A binder to this site on phosphoribosylglycinamide formyltransferase 1, from a Pelagibacterales bacterium, must cover hydrophobic side chains spread over helices and loops while accommodating the charged and polar groups among them.

Target sequence: MRILSKEFIKKCKFKIINIHPSLLPKYKGLNTHERAIQAGDKYAGSTVHYVTAKLDSGKKILQTKVKIFKSDNPNTLAKRVLKAEHQIYPKAVDIVCKKII

Starting minibinder, 86 residues in three helices: QSLREKVTDAMSLVLFQMLVRAEKAKNASSKFYKALYERDVIILRKIFRRWIRKARKLGFSKKEVKEIVKEARKDAKEYFEELESQ

A model of the two together, with the target as the first chain:
Amino acid sequence: MRILSKEFIKKCKFKIINIHPSLLPKYKGLNTHERAIQAGDKYAGSTVHYVTAKLDSGKKILQTKVKIFKSDNPNTLAKRVLKAEHQIYPKAVDIVCKKII
Amino acid sequence: QSLREKVTDAMSLVLFQMLVRAEKAKNASSKFYKALYERDVIILRKIFRRWIRKARKLGFSKKEVKEIVKEARKDAKEYFEELESQ
Repeated sequence: MRILSKEFIKKCKFKIINIHPSLLPKYKGLNTHERAIQAGDKYAGSTVHYVTAKLDSGKKILQTKVKIFKSDNPNTLAKRVLKAEHQIYPKAVDIVCKKII
Repeated sequence: QSLREKVTDAMSLVLFQMLVRAEKAKNASSKFYKALYERDVIILRKIFRRWIRKARKLGFSKKEVKEIVKEARKDAKEYFEELESQ
């Protein structure tokens, strides 16, 4: 489980961001790709968001949509989503830093 | 919050995220995944260097920048230790 304690979040003087492999608020928690495939979704994706003590619930910064193919299994979808995540992750960090100023 | 404090927070954030992605690269299960995380580190390092230049123009000393780096490394270590305890 990737839940950070309230103490750690409060200790950090900068806002922590995370990337979650779903189109939040859909599929908080684990096994996102399996859940999206089983639901018959046309799209999966990934969301960069601020971290709070509540799992996968902070304000969204950036999202990327990734098509689900009929031939996908969770592993093939995960690989495609991960590739898309790397397109937005450094950009999201840059956005947050510019907002601090 | 002062401008110096804001610049410190921005540098800490970028460096923390860079260190997190570097650790993911180190632990990646395949050459493909490793390369994706390493690309993130390269981009984030460029962003971090931009913030160092801004800090130095605002009068931050080399020692002050080193201390920010030291604190971010400590934060990253604690982050991974917290994840391991779950």

All structures and outcomes below were computed by structure prediction, and none was tested experimentally. Each step modified the best design so far, and edits were carried forward only where stated.

## Step 1: A10Q/Y37R

Binder Ala10 lay against target Cys97, while Tyr37 grazed target Leu82 and His86. Predicted affinity went sharply down. No reliable pose emerged, so contacts could not explain the loss.

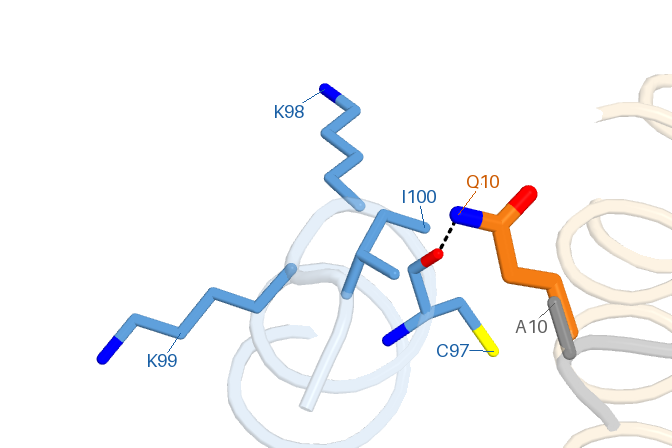
A10Q near target Cys97 and Ile100, with the old side chain gray, the new one orange and target residues blue. Here and below, any dashes link polar atoms that lie close in one sampled model; the text follows the consensus of the predictions, so the two can differ.

## Step 2: L3Q/E82D

Binder Leu3 brushed target Ile101, and Glu82 hydrogen-bonded to target Ser5 and touched Phe8. The pair neither helped nor hurt predicted binding. Gln3 made no lasting contact, while Asp82 retained both partners and added target Leu4, suggesting that a shorter carboxylate sufficed.

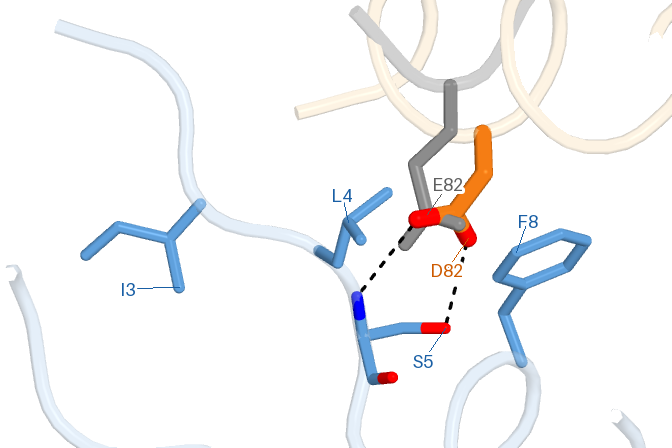
E82D beside target Leu4, Ser5 and Phe8.

## Step 3: E84L/Q86M

At the binder's C-terminus, Glu84 had no stable partner and Gln86 hydrogen-bonded to the backbone of target Ile3. Swapped in, the edits boosted predicted binding and were kept. Met86 covered target Leu4, Ser5 and Phe8, whereas Leu84 remained free. Nonpolar packing plausibly helped, although neither edit was isolated.

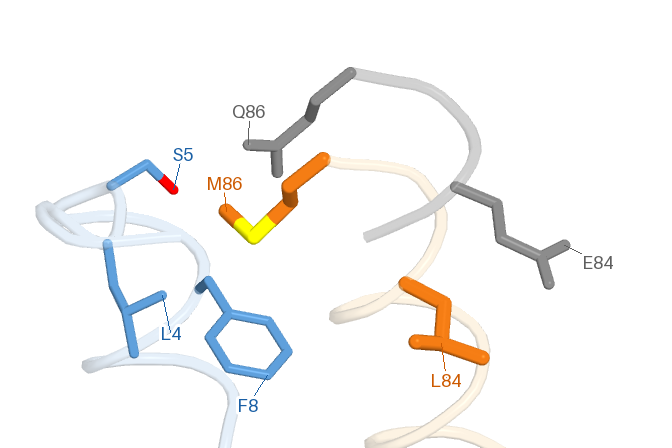
E84L/Q86M near target Leu4, Ser5 and Phe8, with the old binder superposed on the new pose.

## Step 4: Q17K/Y79Q

Binder Gln17 hydrogen-bonded to target Tyr89 and touched Val93; Tyr79 contacted target Lys11, Cys12, Phe14 and the Lys13 backbone. The variant was expected to bind far more weakly than the best design so far. Lys17 shifted to target Ile17, and both Gln79 and binder Glu82 lost target Lys11. Greater polarity at either hydrophobic patch may have been responsible.

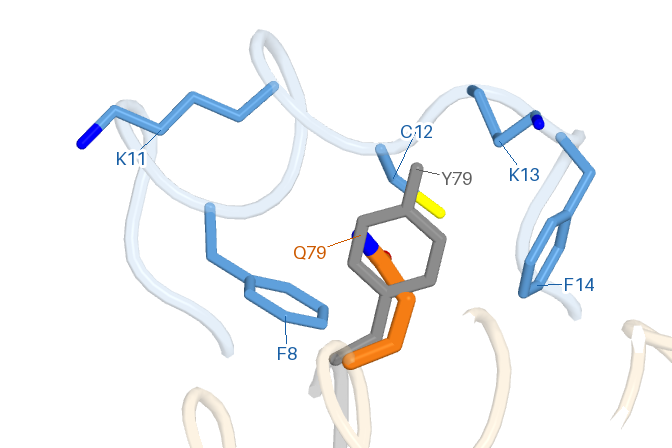
Y79Q beside target Lys11, Cys12 and Phe14.

## Step 5: D9E/Y37E

Binder Asp9 touched target Lys13, and Tyr37 skimmed target Leu82 and His86. Computed affinity stayed essentially flat. Glu9 reached target Phe14 and Ile100, and Glu37 met target His86, but contacts lost elsewhere perhaps offset these gains.

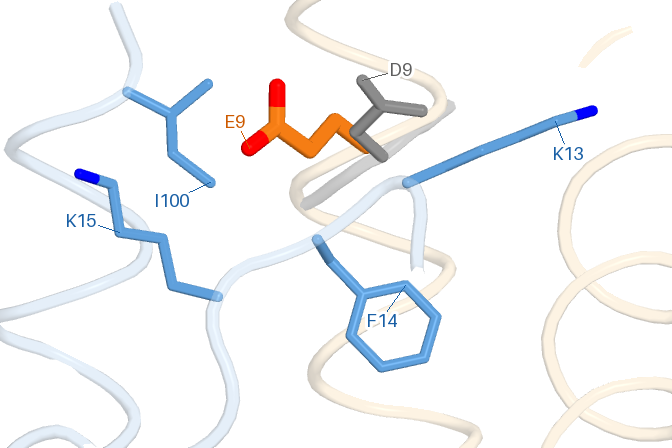
D9E among target Lys13, Phe14 and Ile100.

## Step 6: R21A/D40E/W51Y

Binder Arg21 rested on target Tyr89, Asp40 hydrogen-bonded to target His86, and Trp51 covered target Cys97 and Ile101. Together the edits badly hurt predicted binding. Ala21 lost contact, Glu40 left His86 for Tyr89, and Tyr51 added a hydrogen bond to target Asp94. Disruption around His86 and Tyr89 was a plausible cause.

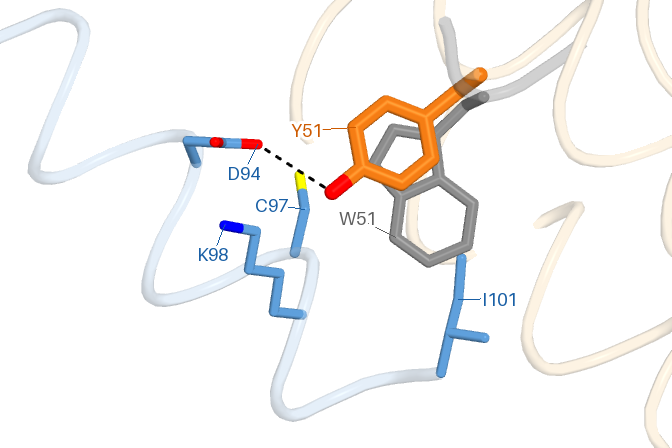
W51Y near target Asp94, Cys97 and Ile101.

## Step 7: E82Y

Binder Glu82, on helix 3, now touched target Phe8 and formed a salt bridge with target Lys11. The swap impaired modelled binding. Tyr82 retained only Phe8, suggesting that the ring could not replace a flexible side chain's contact with the lysine.

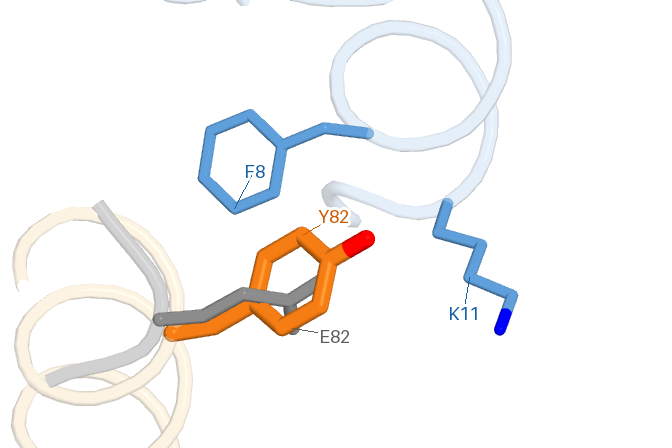
E82Y beside target Phe8 and Lys11.

## Step 8: W51Y

Binder Trp51, over target Cys97 and Ile101, was replaced alone. The variant was expected to bind on par with the best design so far. Tyr51 preserved that packing and hydrogen-bonded to target Asp94. This tolerance implicated R21A, D40E or both in step 6.

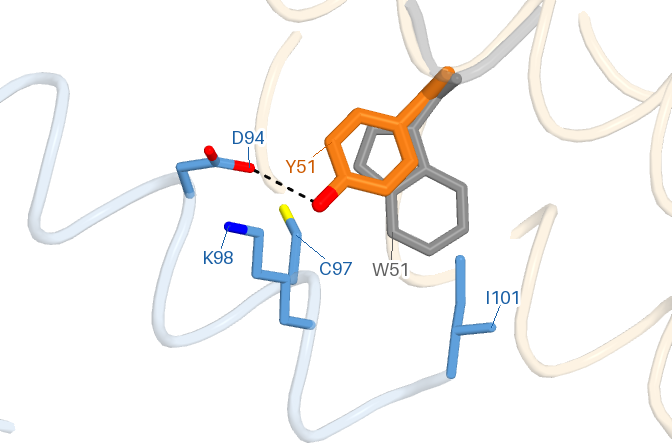
W51Y with target Asp94, Cys97, Lys98 and Ile101.

## Step 9: Y79M

Binder Tyr79 lay against target Lys11, Cys12 and Phe14 and hydrogen-bonded to the Lys13 backbone. Predicted affinity went up, and the edit was kept. Met79 gave up the hydrogen bond but retained the packing and added target Phe8. A flexible, nonpolar side chain probably fitted better between the two phenylalanines.

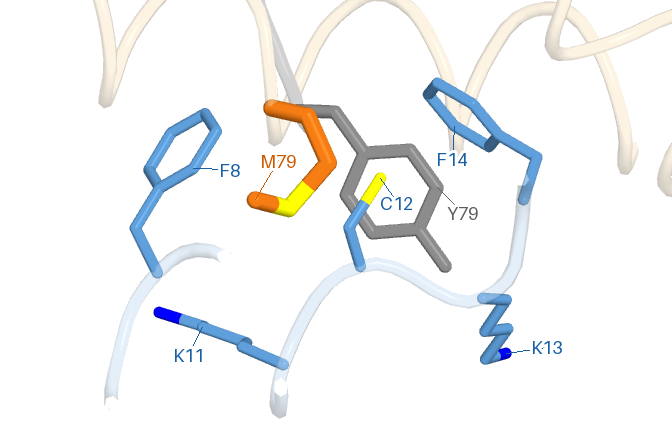
Y79M among target Phe8, Lys11, Cys12 and Phe14.

## Step 10: E82Y/L83A

Binder Glu82 and Leu83 both touched target Phe8, and the glutamate also paired with target Lys11. The edits hurt computed binding. Both replacements still reached Phe8, but position 82 lost Lys11 as in step 7, which may have sufficed to explain the decline.

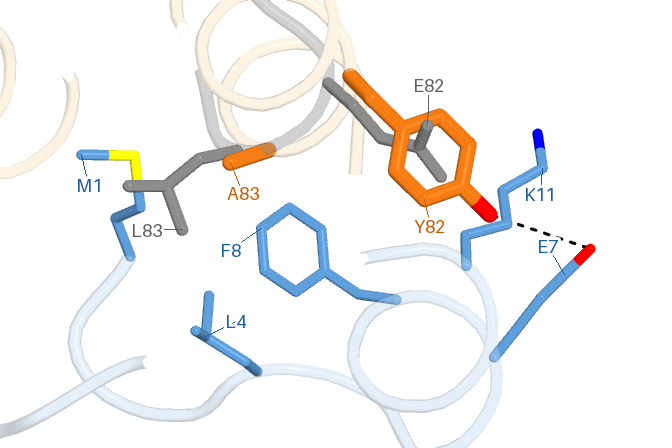
E82Y/L83A near target Leu4, Phe8 and Lys11.

## Step 11: I47V/M86Q

Binder Ile47 touched target Asp94; Met86 covered target Leu4 and Phe8, its backbone hydrogen-bonding to Arg2. The change impaired predicted binding. Val47 still met Asp94, but Gln86 held only Phe8. Alongside step 3, this pointed to methionine's nonpolar packing, without excluding a cost from valine.

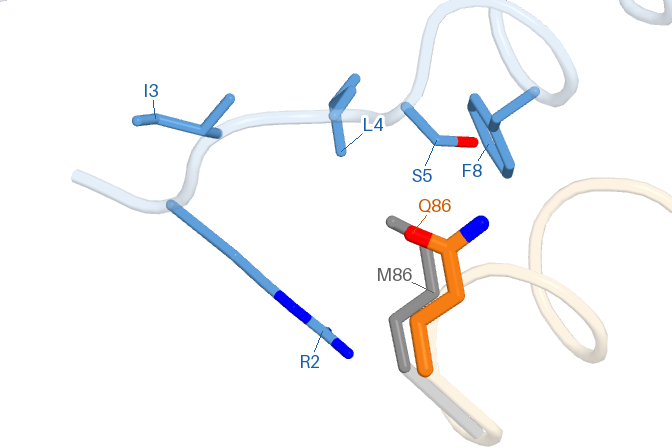
M86Q beside target Arg2, Leu4 and Phe8.

## Step 12: Q17S/R39G

Binder Gln17 hydrogen-bonded to target Tyr89 and touched Val93, while Arg39 lacked a consistent partner. The variant was expected to bind more strongly and was carried forward. Ser17 rested against Tyr89, Gly39 grazed target His86, and binder Asp40 gained target Pro90. Smaller residues may have eased the approach, though the contacts offered no clear explanation.

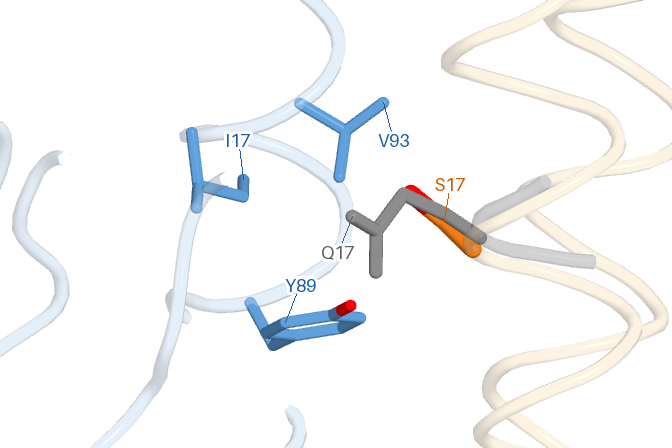
Q17S near target Ile17, Tyr89 and Val93.

## Step 13: D40M

Binder Asp40, on helix 2, hydrogen-bonded to target His86 and touched Pro90. Predicted affinity fell steeply. Met40 lay against target His86 and Tyr89 without that bond, suggesting that packing could not replace the polar interaction in this design.

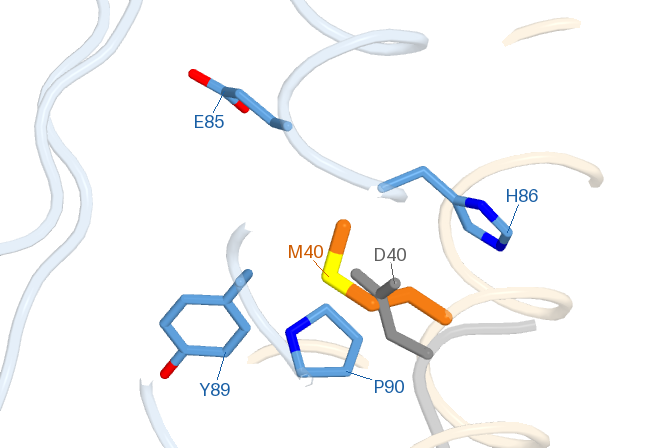
D40M beside target His86, Tyr89 and Pro90.

## Step 14: L36I/I43D/W51V

Along binder helix 2, Leu36 touched target Leu82, Lys83 and His86, Ile43 met target Pro90, and Trp51 met target Cys97. The edits helped predicted binding and were kept. The replacements retained those partners except Lys83, while binder Val7 and Ala10 gained contacts with the target's terminal isoleucines. Removing tryptophan's bulk may have let helix 1 approach, but no single edit could be credited.

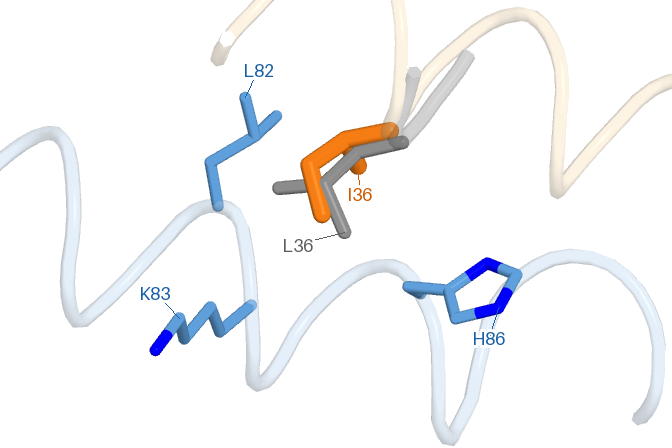
L36I beside target Leu82, Lys83 and His86.

## Step 15: D9S/S12E

Binder Asp9 and Ser12 both bordered target Phe14. The swap left modelled binding about the same. Ser9 hydrogen-bonded to the backbone of target Lys13 and Glu12 kept Phe14, suggesting an edge tolerant of different polar residues.

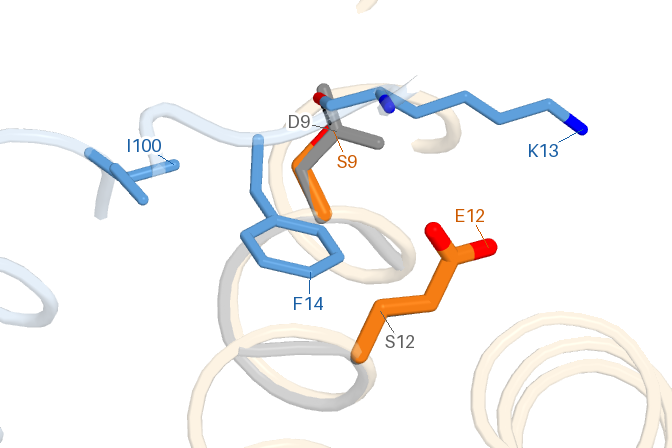
D9S/S12E near target Lys13, Phe14 and Ile100.

## Step 16: D9Q/D43I

Binder Asp9 touched target Phe14, and Asp43 touched target Pro90. The variant was expected to bind much like the best design so far. Gln9 added a hydrogen bond to the target Lys13 backbone, and Ile43 kept Pro90. Aspartate at position 43 was therefore probably dispensable in step 14.

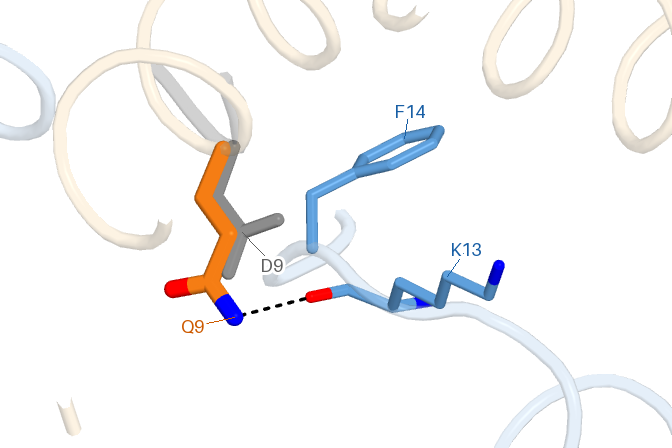
D9Q beside target Lys13 and Phe14.

## Step 17: K6R/D40M/E82L

Binder Lys6 touched target Ile100, Asp40 hydrogen-bonded to target His86, and Glu82 paired with target Lys11. Computed affinity was roughly flat. Met40 met target Glu85 and His86, and Leu82 covered target Phe8 and Lys11. New hydrogen bonds joined binder Arg6 to the Ile100 backbone, the binder's Gly39 backbone to His86, and binder Ser17 and Arg21 to target Tyr89, perhaps offsetting the penalty of step 13.

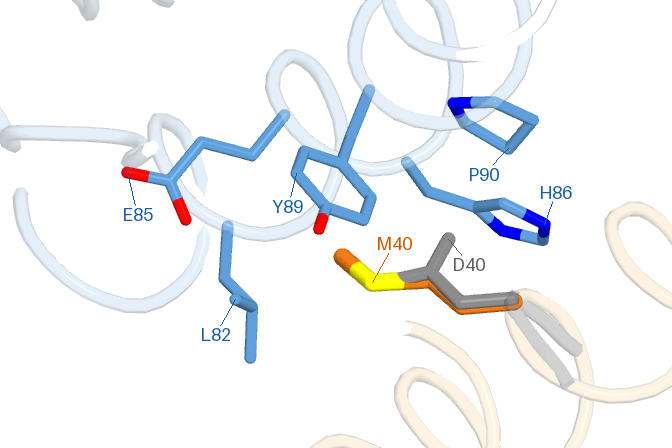
D40M among target Glu85, His86 and Tyr89.

## Step 18: D75W

Binder Asp75 only brushed target Lys13 and Phe14. The edit neither helped nor hurt predicted binding. Trp75 spread over target Lys11, Lys13 and Phe14, but binder Met79 lost Phe14, so one contact apparently displaced another.

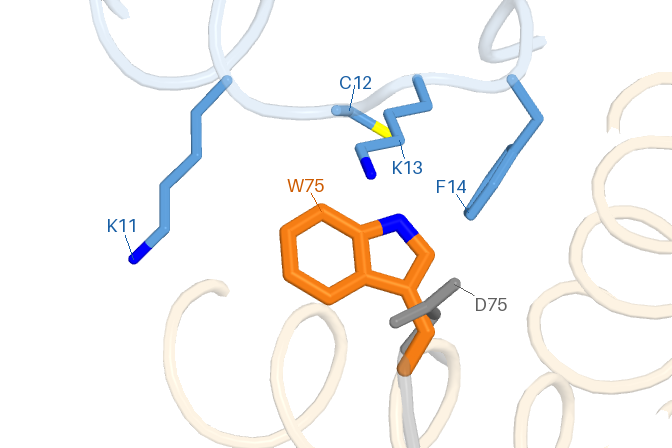
D75W near target Lys11, Lys13 and Phe14.

## Step 19: K6L/F32D

Binder Lys6 touched target Ile100, and Phe32 lay across target Lys79, Leu82 and Lys83. The change impaired predicted binding. Leu6 kept Ile100, whereas Asp32 made only a salt bridge with Lys79, probably a poor exchange for broad aromatic packing.

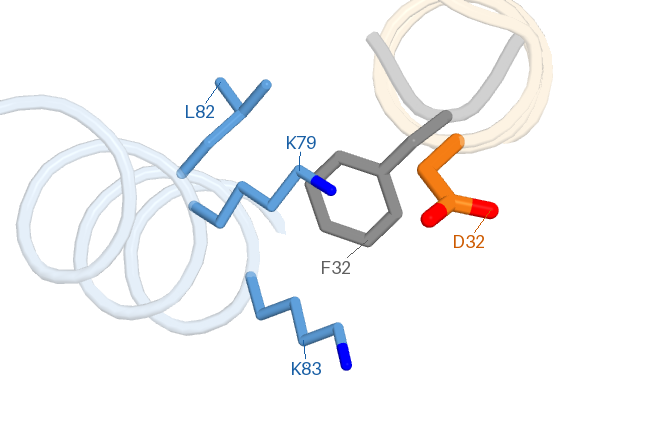
F32D beside target Lys79, Leu82 and Lys83.

## The final design

The best design came from step 14 and carried Q17S/L36I/R39G/I43D/W51V/Y79M/E84L/Q86M. Its predicted binding was far better than that of the starting design, and its interface was confidently modelled.

Final sequence: QSLREKVTDAMSLVLFSMLVRAEKAKNASSKFYKAIYEGDVIDLRKIFRRVIRKARKLGFSKKEVKEIVKEARKDAKEMFEELLSM

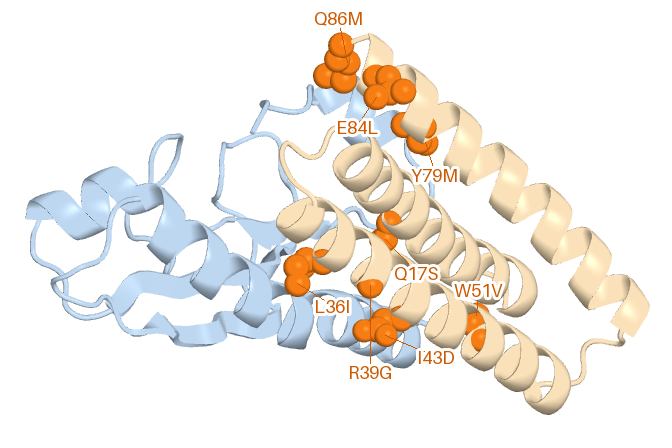
The final complex, with the target pale blue, the binder pale orange and side chains that differ from the start as orange spheres.

The predictions favored flexible, nonpolar side chains over the target's Leu4, Phe8 and Phe14, most clearly methionine at binder position 79 and probably also at 86. Along the target's long helix, they favored hydrophobic packing from binder Phe32 and Ile36 near target Leu82, with the unedited binder Leu13 and Leu44 covering target Val93. Position 51 needed no large ring, and serine suited position 17 when introduced with Gly39.

The favored polar contacts joined binder Asp40 to target His86 and binder Glu82 to target Lys11, alongside an untested salt bridge from binder Arg50 to target Asp94. The predictions argued against tyrosine at 82, against losing the His86 hydrogen bond without compensation and, less certainly, against polar replacements at 32, 79 and 86. Extra contacts from positions 9 and 75 brought no predicted gain.